# Side-chain changes in a minibinder against a topoisomerase

The starting design was a 73-residue minibinder modelled with its second and third helices against a largely helical, positively charged patch of a topoisomerase. Structures and binding outcomes were all computed, not measured.

Target sequence: MSNKDRVDSLLEVEKILEDLREKNKTVPIVVEGIRDKESLRKLEIKGKIIIVNRGITLSDFCDQLSMKYSEIIILTDWDRKGGKICSIIIKSLAGRTRCDIEIRKRFAQHTTIKNVEELPSWIENMKMKMGKRTP

Starting binder: DDLDRLIALQKNVLEANSELEFWDRFMEAESYAERIIAAASGSEKGEEYKSVLERFLKLIDDNIPYVAYIPNQ

On binder helix 2, L20, W23, F26 and M27 lay along the target helix spanning R80 to K91, while E19, D24 and E30 formed salt bridges with target R104, K91 and K84, respectively. On helix 3, L57, I60, D61 and I64 gathered around target R80, with D61 pairing with its charge. I64 also reached target W78 and D79, and Y69 rested against A108 and Q109.

Each variant was made from, and compared with, the best design up to that point, called the template. Changed residues always belong to the binder.

## L20E + I60G

In the L20E + I60G variant, the binder's predicted hold on the target was far weaker, and no reliable placement emerged. L20 had covered target S87 and I90, and I60 had leaned on R80. Glutamate brings charge to a partly nonpolar surface, while glycine removes a side chain and tends to destabilize helices, so either could have been responsible.

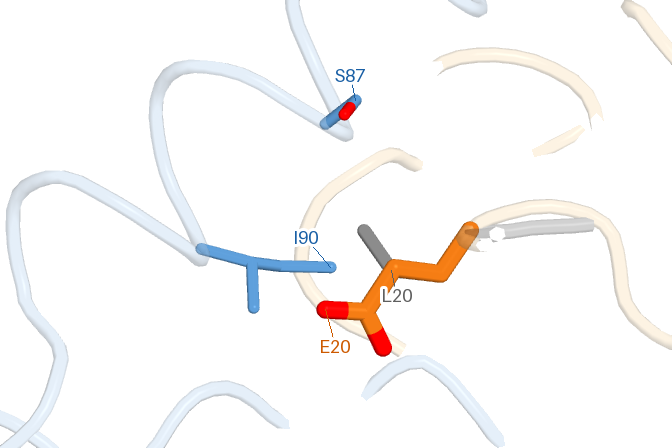
L20E overlaid on the template's pose near target S87 and I90, with the old side chain gray, the new one orange and target residues blue. Throughout, dashed lines are the polar contacts of just the one model drawn; only those that persist from model to model count as bonds in the text.

## L20H

The binder with L20H was predicted to underperform the template by a wide margin. Its position on the target became uncertain. This change isolated position 20, suggesting that a polar ring was a poor substitute for leucine's nonpolar contact with target S87 and I90.

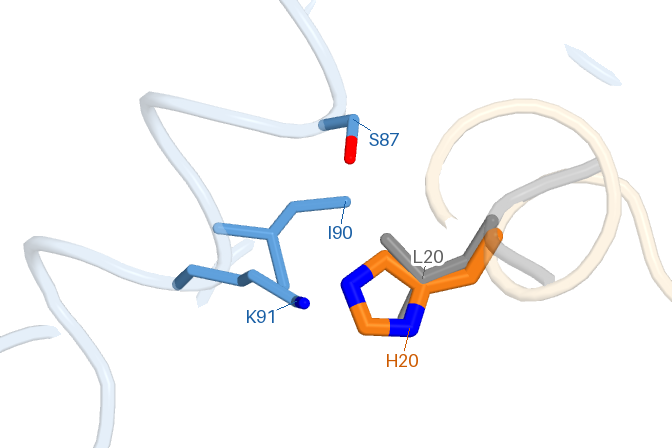
L20H overlaid on the template's pose beside target S87, I90 and K91.

## W23R + E30R

W23R + E30R greatly worsened modelled binding, leaving no dependable arrangement of the complex. W23 had lain over target R80 and G83, and E30 had paired with K84. Both changes brought positive charge toward a positive surface, making repulsion plausible, although their effects could not be separated.

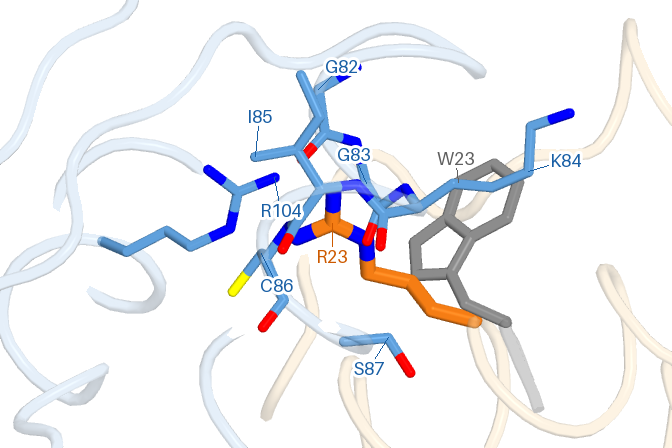
W23R overlaid on the template's pose near target G83, K84, S87 and R104.

## Y69N

The Y69N variant probably bound about as well as the template, according to the prediction. Tyrosine at this helix 3 position had contacted target A108 and Q109, whereas the smaller asparagine kept only Q109. The ring therefore seemed dispensable here, but with no gain the starting design remained the template.

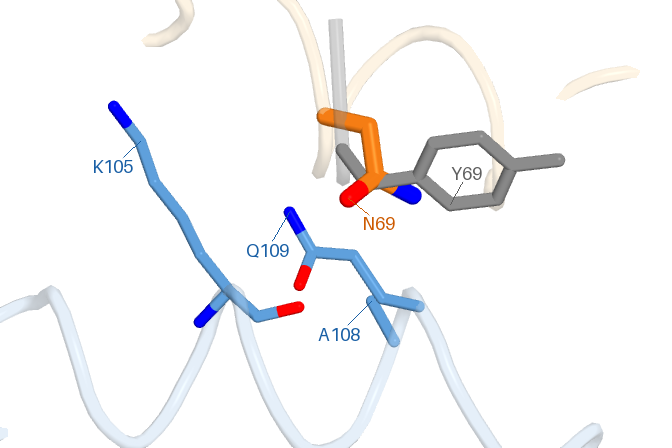
Y69N with target K105, A108 and Q109.

## L57A + A68V

L57A + A68V was flagged for a large predicted loss of affinity, and the binder could not be placed reliably. On helix 3, L57 had rested against target R80, while A68 only grazed W78, K105 and A108. Shortening the leucine may have removed support for R80, or the branched valine may have suited the helix poorly.

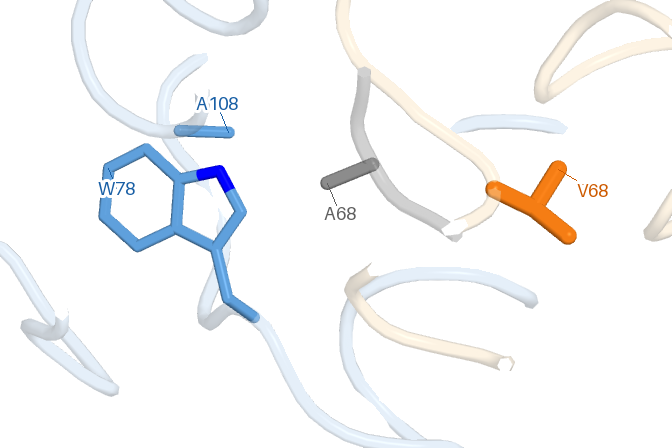
A68V overlaid on the template's pose beside target W78 and A108.

## E19F

With E19F, the binder's predicted hold on the target was stronger. Glutamate had contacted target R104 and formed a salt bridge with it; phenylalanine instead settled against C86, S87 and I90. Covering this largely nonpolar patch, next to binder L20, apparently outweighed the lost charge pair. This variant became the template.

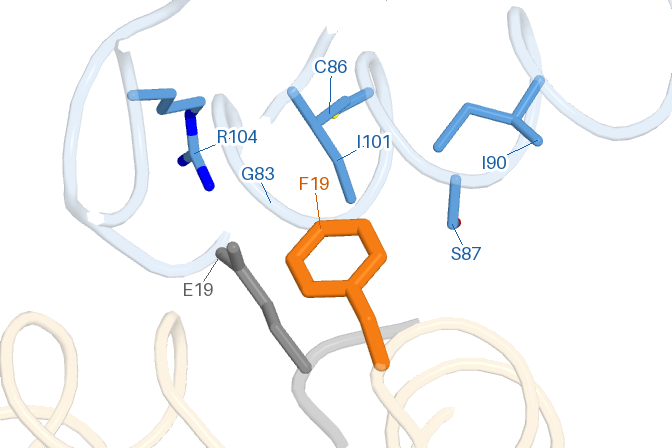
E19F with target C86, S87, I90 and R104.

## F19N + L20Q

The binder with F19N + L20Q fell far short of the template in predicted binding and had no well-defined position. Together, F19 and L20 had covered target C86, S87 and I90. Two polar amides would be expected to gain much less from burial there, though the damage could not be assigned to either one.

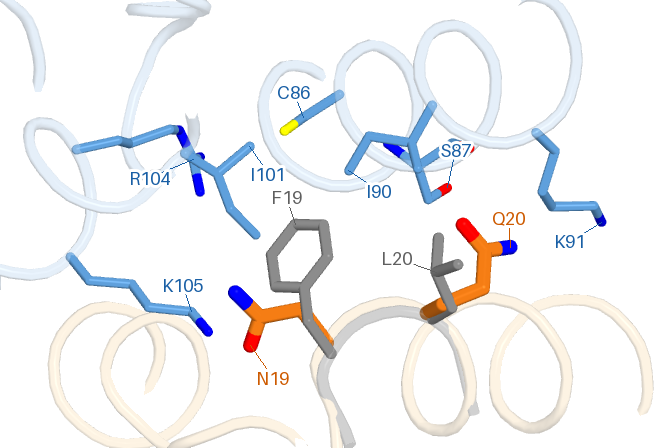
F19N + L20Q overlaid on the template's pose near target C86, S87 and I90.

## W23T

W23T sharply worsened computed binding, and no credible complex was obtained. In this template, W23 spanned target R80, G83, K84 and S87. Glycine has no side chain, so G83 leaves room for a broad ring to lie close to the helix, a space that threonine was probably too small to fill.

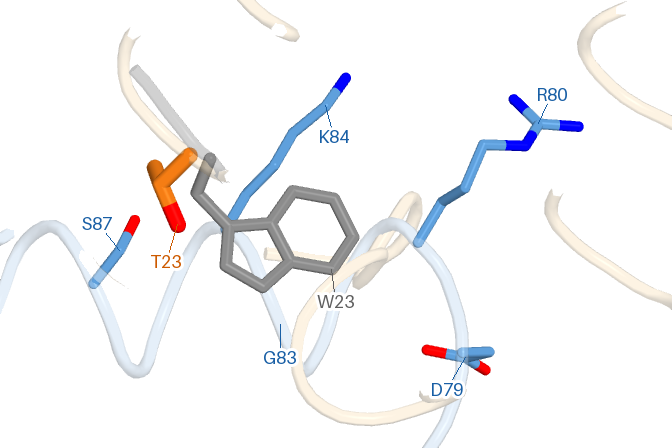
W23T overlaid on the template's pose near target R80, G83, K84 and S87.

## W23D

By prediction, the W23D variant bound far worse, again without a settled placement. Aspartate might have complemented target R80 or K84, but could not reproduce tryptophan's broad coverage. With positive, neutral and negative replacements all appearing in much poorer variants, ring size and shape seemed more important here than charge.

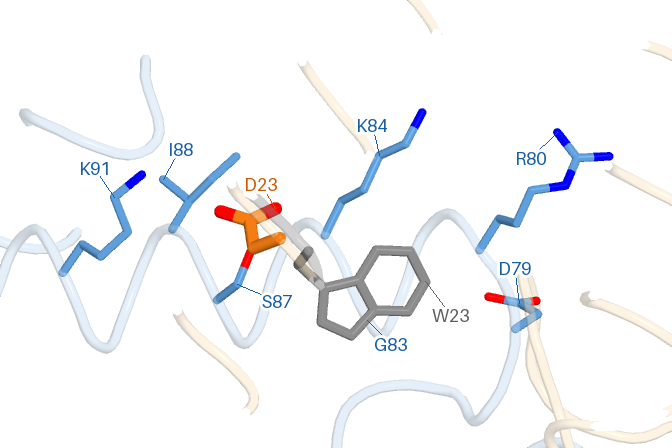
W23D overlaid on the template's pose near target R80, G83, K84 and S87.

## P65A + Y69N

A large predicted affinity loss accompanied P65A + Y69N, and the binding geometry was unresolved. P65 had only brushed target A108 and K114, while Y69 contacted K105 and hydrogen-bonded to Q109. Proline's backbone constraint may have helped position this end of helix 3. However, the earlier neutral result for Y69N came from a different template, so P65A could not be singled out.

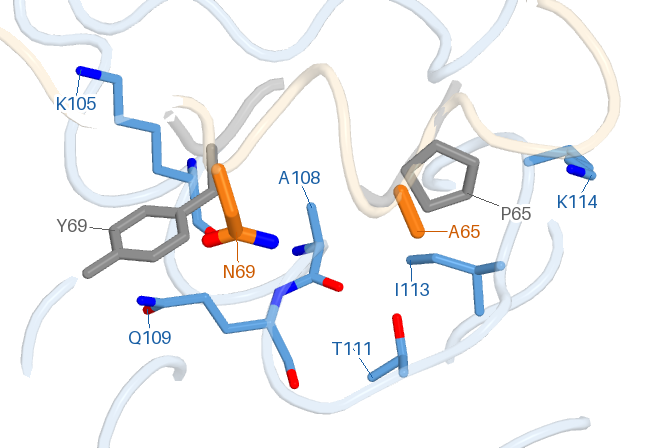
P65A + Y69N overlaid on the template's pose near target K105, A108, Q109 and K114.

## A68N + I70L

In the A68N + I70L variant, the modelled hold on the target was far stronger. A68 had made only glancing contact with target W78 and R104; asparagine lay against W78 and A108 and hydrogen-bonded to R104. In the following loop, I70 had made no consistent contact, and leucine just skimmed target K105.

Elsewhere, binder N72 gained contact with target I101, while F19 lost I90, I60 lost R80, and Y69 lost its packing against K105. The new hydrogen bond offered a plausible explanation for the gain, but neither change was tested alone. Both were carried into the new template.

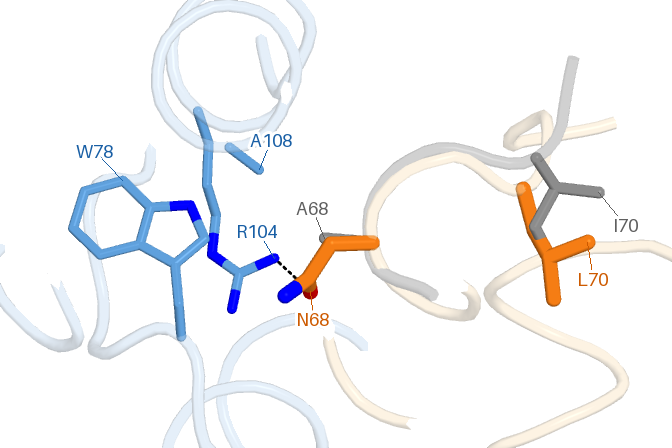
A68N + I70L with target W78, R104 and A108.

## K58D

The binder with K58D was computed to underperform the template severely. Neither residue at this helix 3 position touched the target consistently, yet the binder moved and N68 lost contact with target W78. Direct contacts at position 58 did not explain the loss; an indirect effect on the helix was possible.

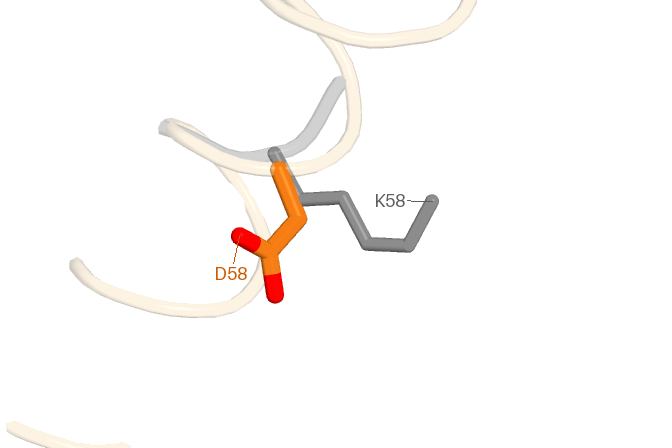
K58D with the template laid onto the variant's pose and no target residue close enough to draw.

## F26Q

F26Q made predicted binding much worse and left the binder's placement in doubt. F26, on helix 2, had lain against target R80 and K84. An aromatic face can cover the hydrocarbon portions of these long side chains and interact with their positive ends, which glutamine presumably did less well.

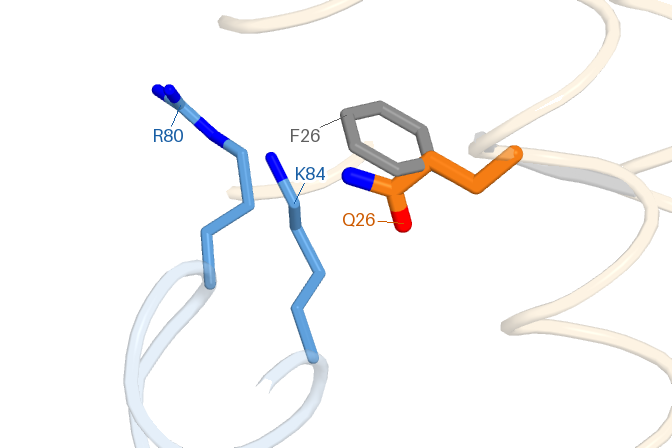
F26Q overlaid on the template's pose beside target R80 and K84.

## E30M

The E30M variant probably bound far worse, as modelling gave no trustworthy complex. Methionine is similar in length to glutamate but cannot form its salt bridge with target K84. Together with the earlier variant containing E30R, this pointed to a need for negative charge at position 30.

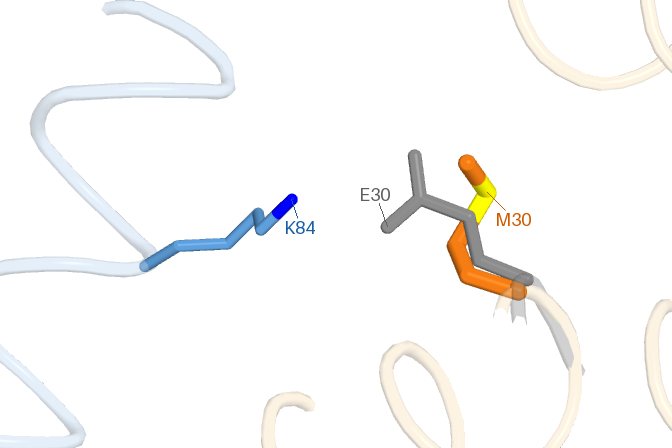
E30M overlaid on the template's pose beside target K84.

## L20N + D24T

L20N + D24T was flagged for a predicted drop in affinity. N20 kept leucine's contact with target I90 but lost S87. D24 had lain against K91 and formed a salt bridge with it, whereas T24 only grazed S87 and K91. Either loss could have contributed. The decline was milder than with earlier replacements of L20, so a polar residue there did not always disrupt the complex.

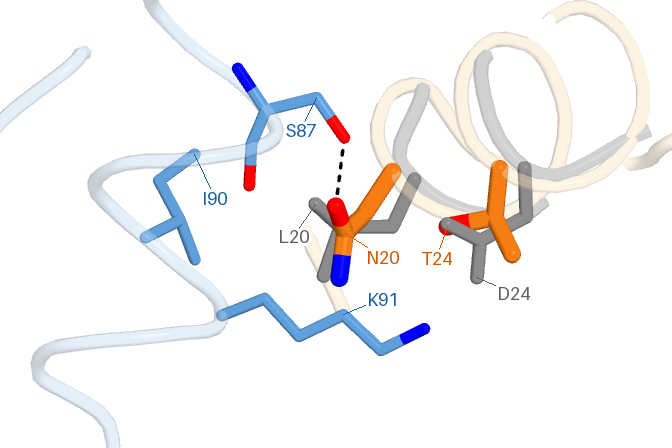
L20N + D24T with target S87, I90 and K91.

## F26L + L57F

With F26L + L57F, the binder's expected hold on the target was far weaker. L26 lost phenylalanine's contact with target K84 and scarcely reached R80. F57 contacted R80 as leucine had, and binder N68 lost contact with W78. A ring at position 57 apparently could not replace the one at 26, although its extra bulk may also have been harmful.

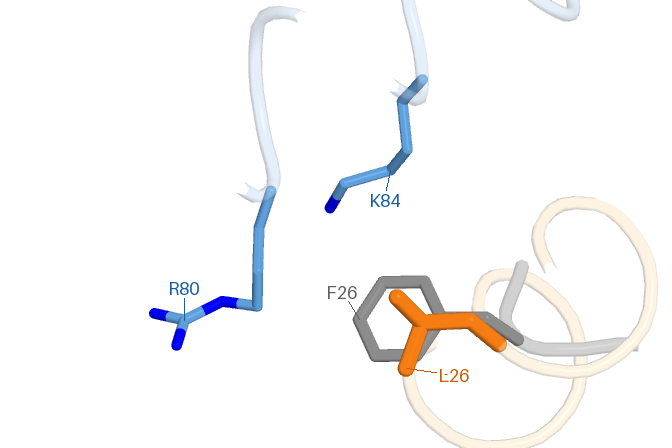
F26L with target R80 and K84.

## Y69N

On this template, the binder with Y69N was predicted to bind better. Y69 had contacted target Q109 and made a backbone hydrogen bond with K105; N69 only lightly touched K105, A108 and Q109. Meanwhile, binder N68 exchanged its packing against target W78 for a hydrogen bond to the W78 backbone.

The smaller neighbour may have let N68 reposition, which would fit the lack of benefit when position 68 was still alanine. The change was retained.

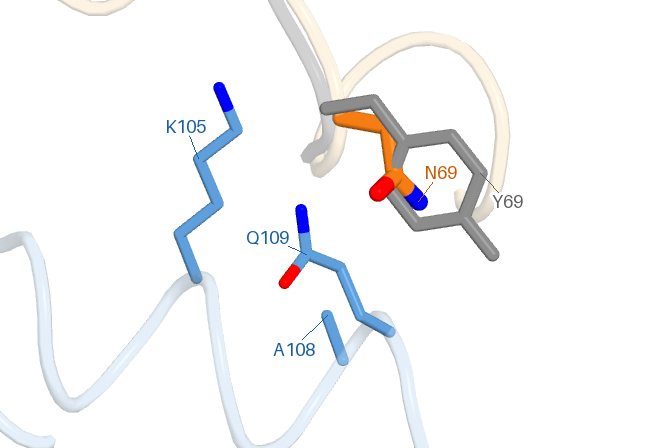
Y69N with target K105, A108 and Q109.

## The final design

The best design overall carried E19F + A68N + Y69N + I70L. It had a confidently modelled interface and far better predicted binding than the starting design.

Final binder: DDLDRLIALQKNVLEANSFLEFWDRFMEAESYAERIIAAASGSEKGEEYKSVLERFLKLIDDNIPYVNNLPNQ

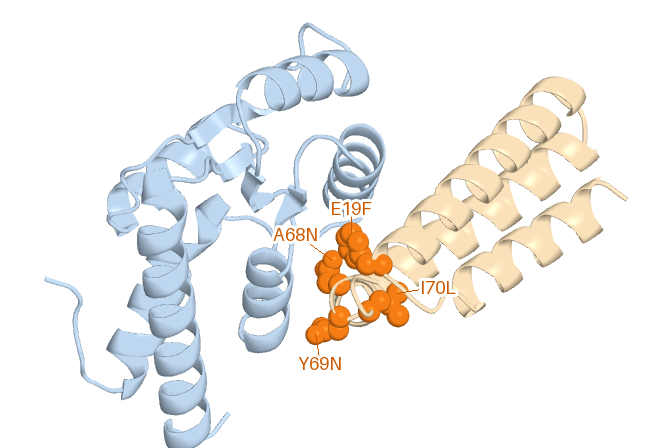
The whole final complex, with the target pale blue, the binder pale orange and the side chains that differ from the start as orange spheres.

## What the target wants from a binder

The predictions favored large nonpolar side chains along binder helix 2: phenylalanine at 19 against target C86, leucine at 20 against S87, I90 and K91, tryptophan at 23 over G83 and its neighbours, and phenylalanine at 26 against R80 and K84. M27, L57 and I64 completed this surface, though none was varied alone. Acidic residues bordered it, with D24, E30 and D61 pairing with target K91, K84 and R80. Only E30 was tested in isolation.

At the end of helix 3, the models favored small polar side chains. N68 hydrogen-bonded to target R104 and the W78 backbone, and N69 helped on the template that already carried N68 and L70. Beyond them, binder N72 contacted target I101 and hydrogen-bonded to E102.

The predictions argued against shrinking the rings at 23 and 26, making positions 19 and 20 polar, or removing the charge at 30. They also discouraged adding acid merely because the target is basic: W23D and K58D both fared much worse, and E19 was better replaced by a ring despite its salt bridge.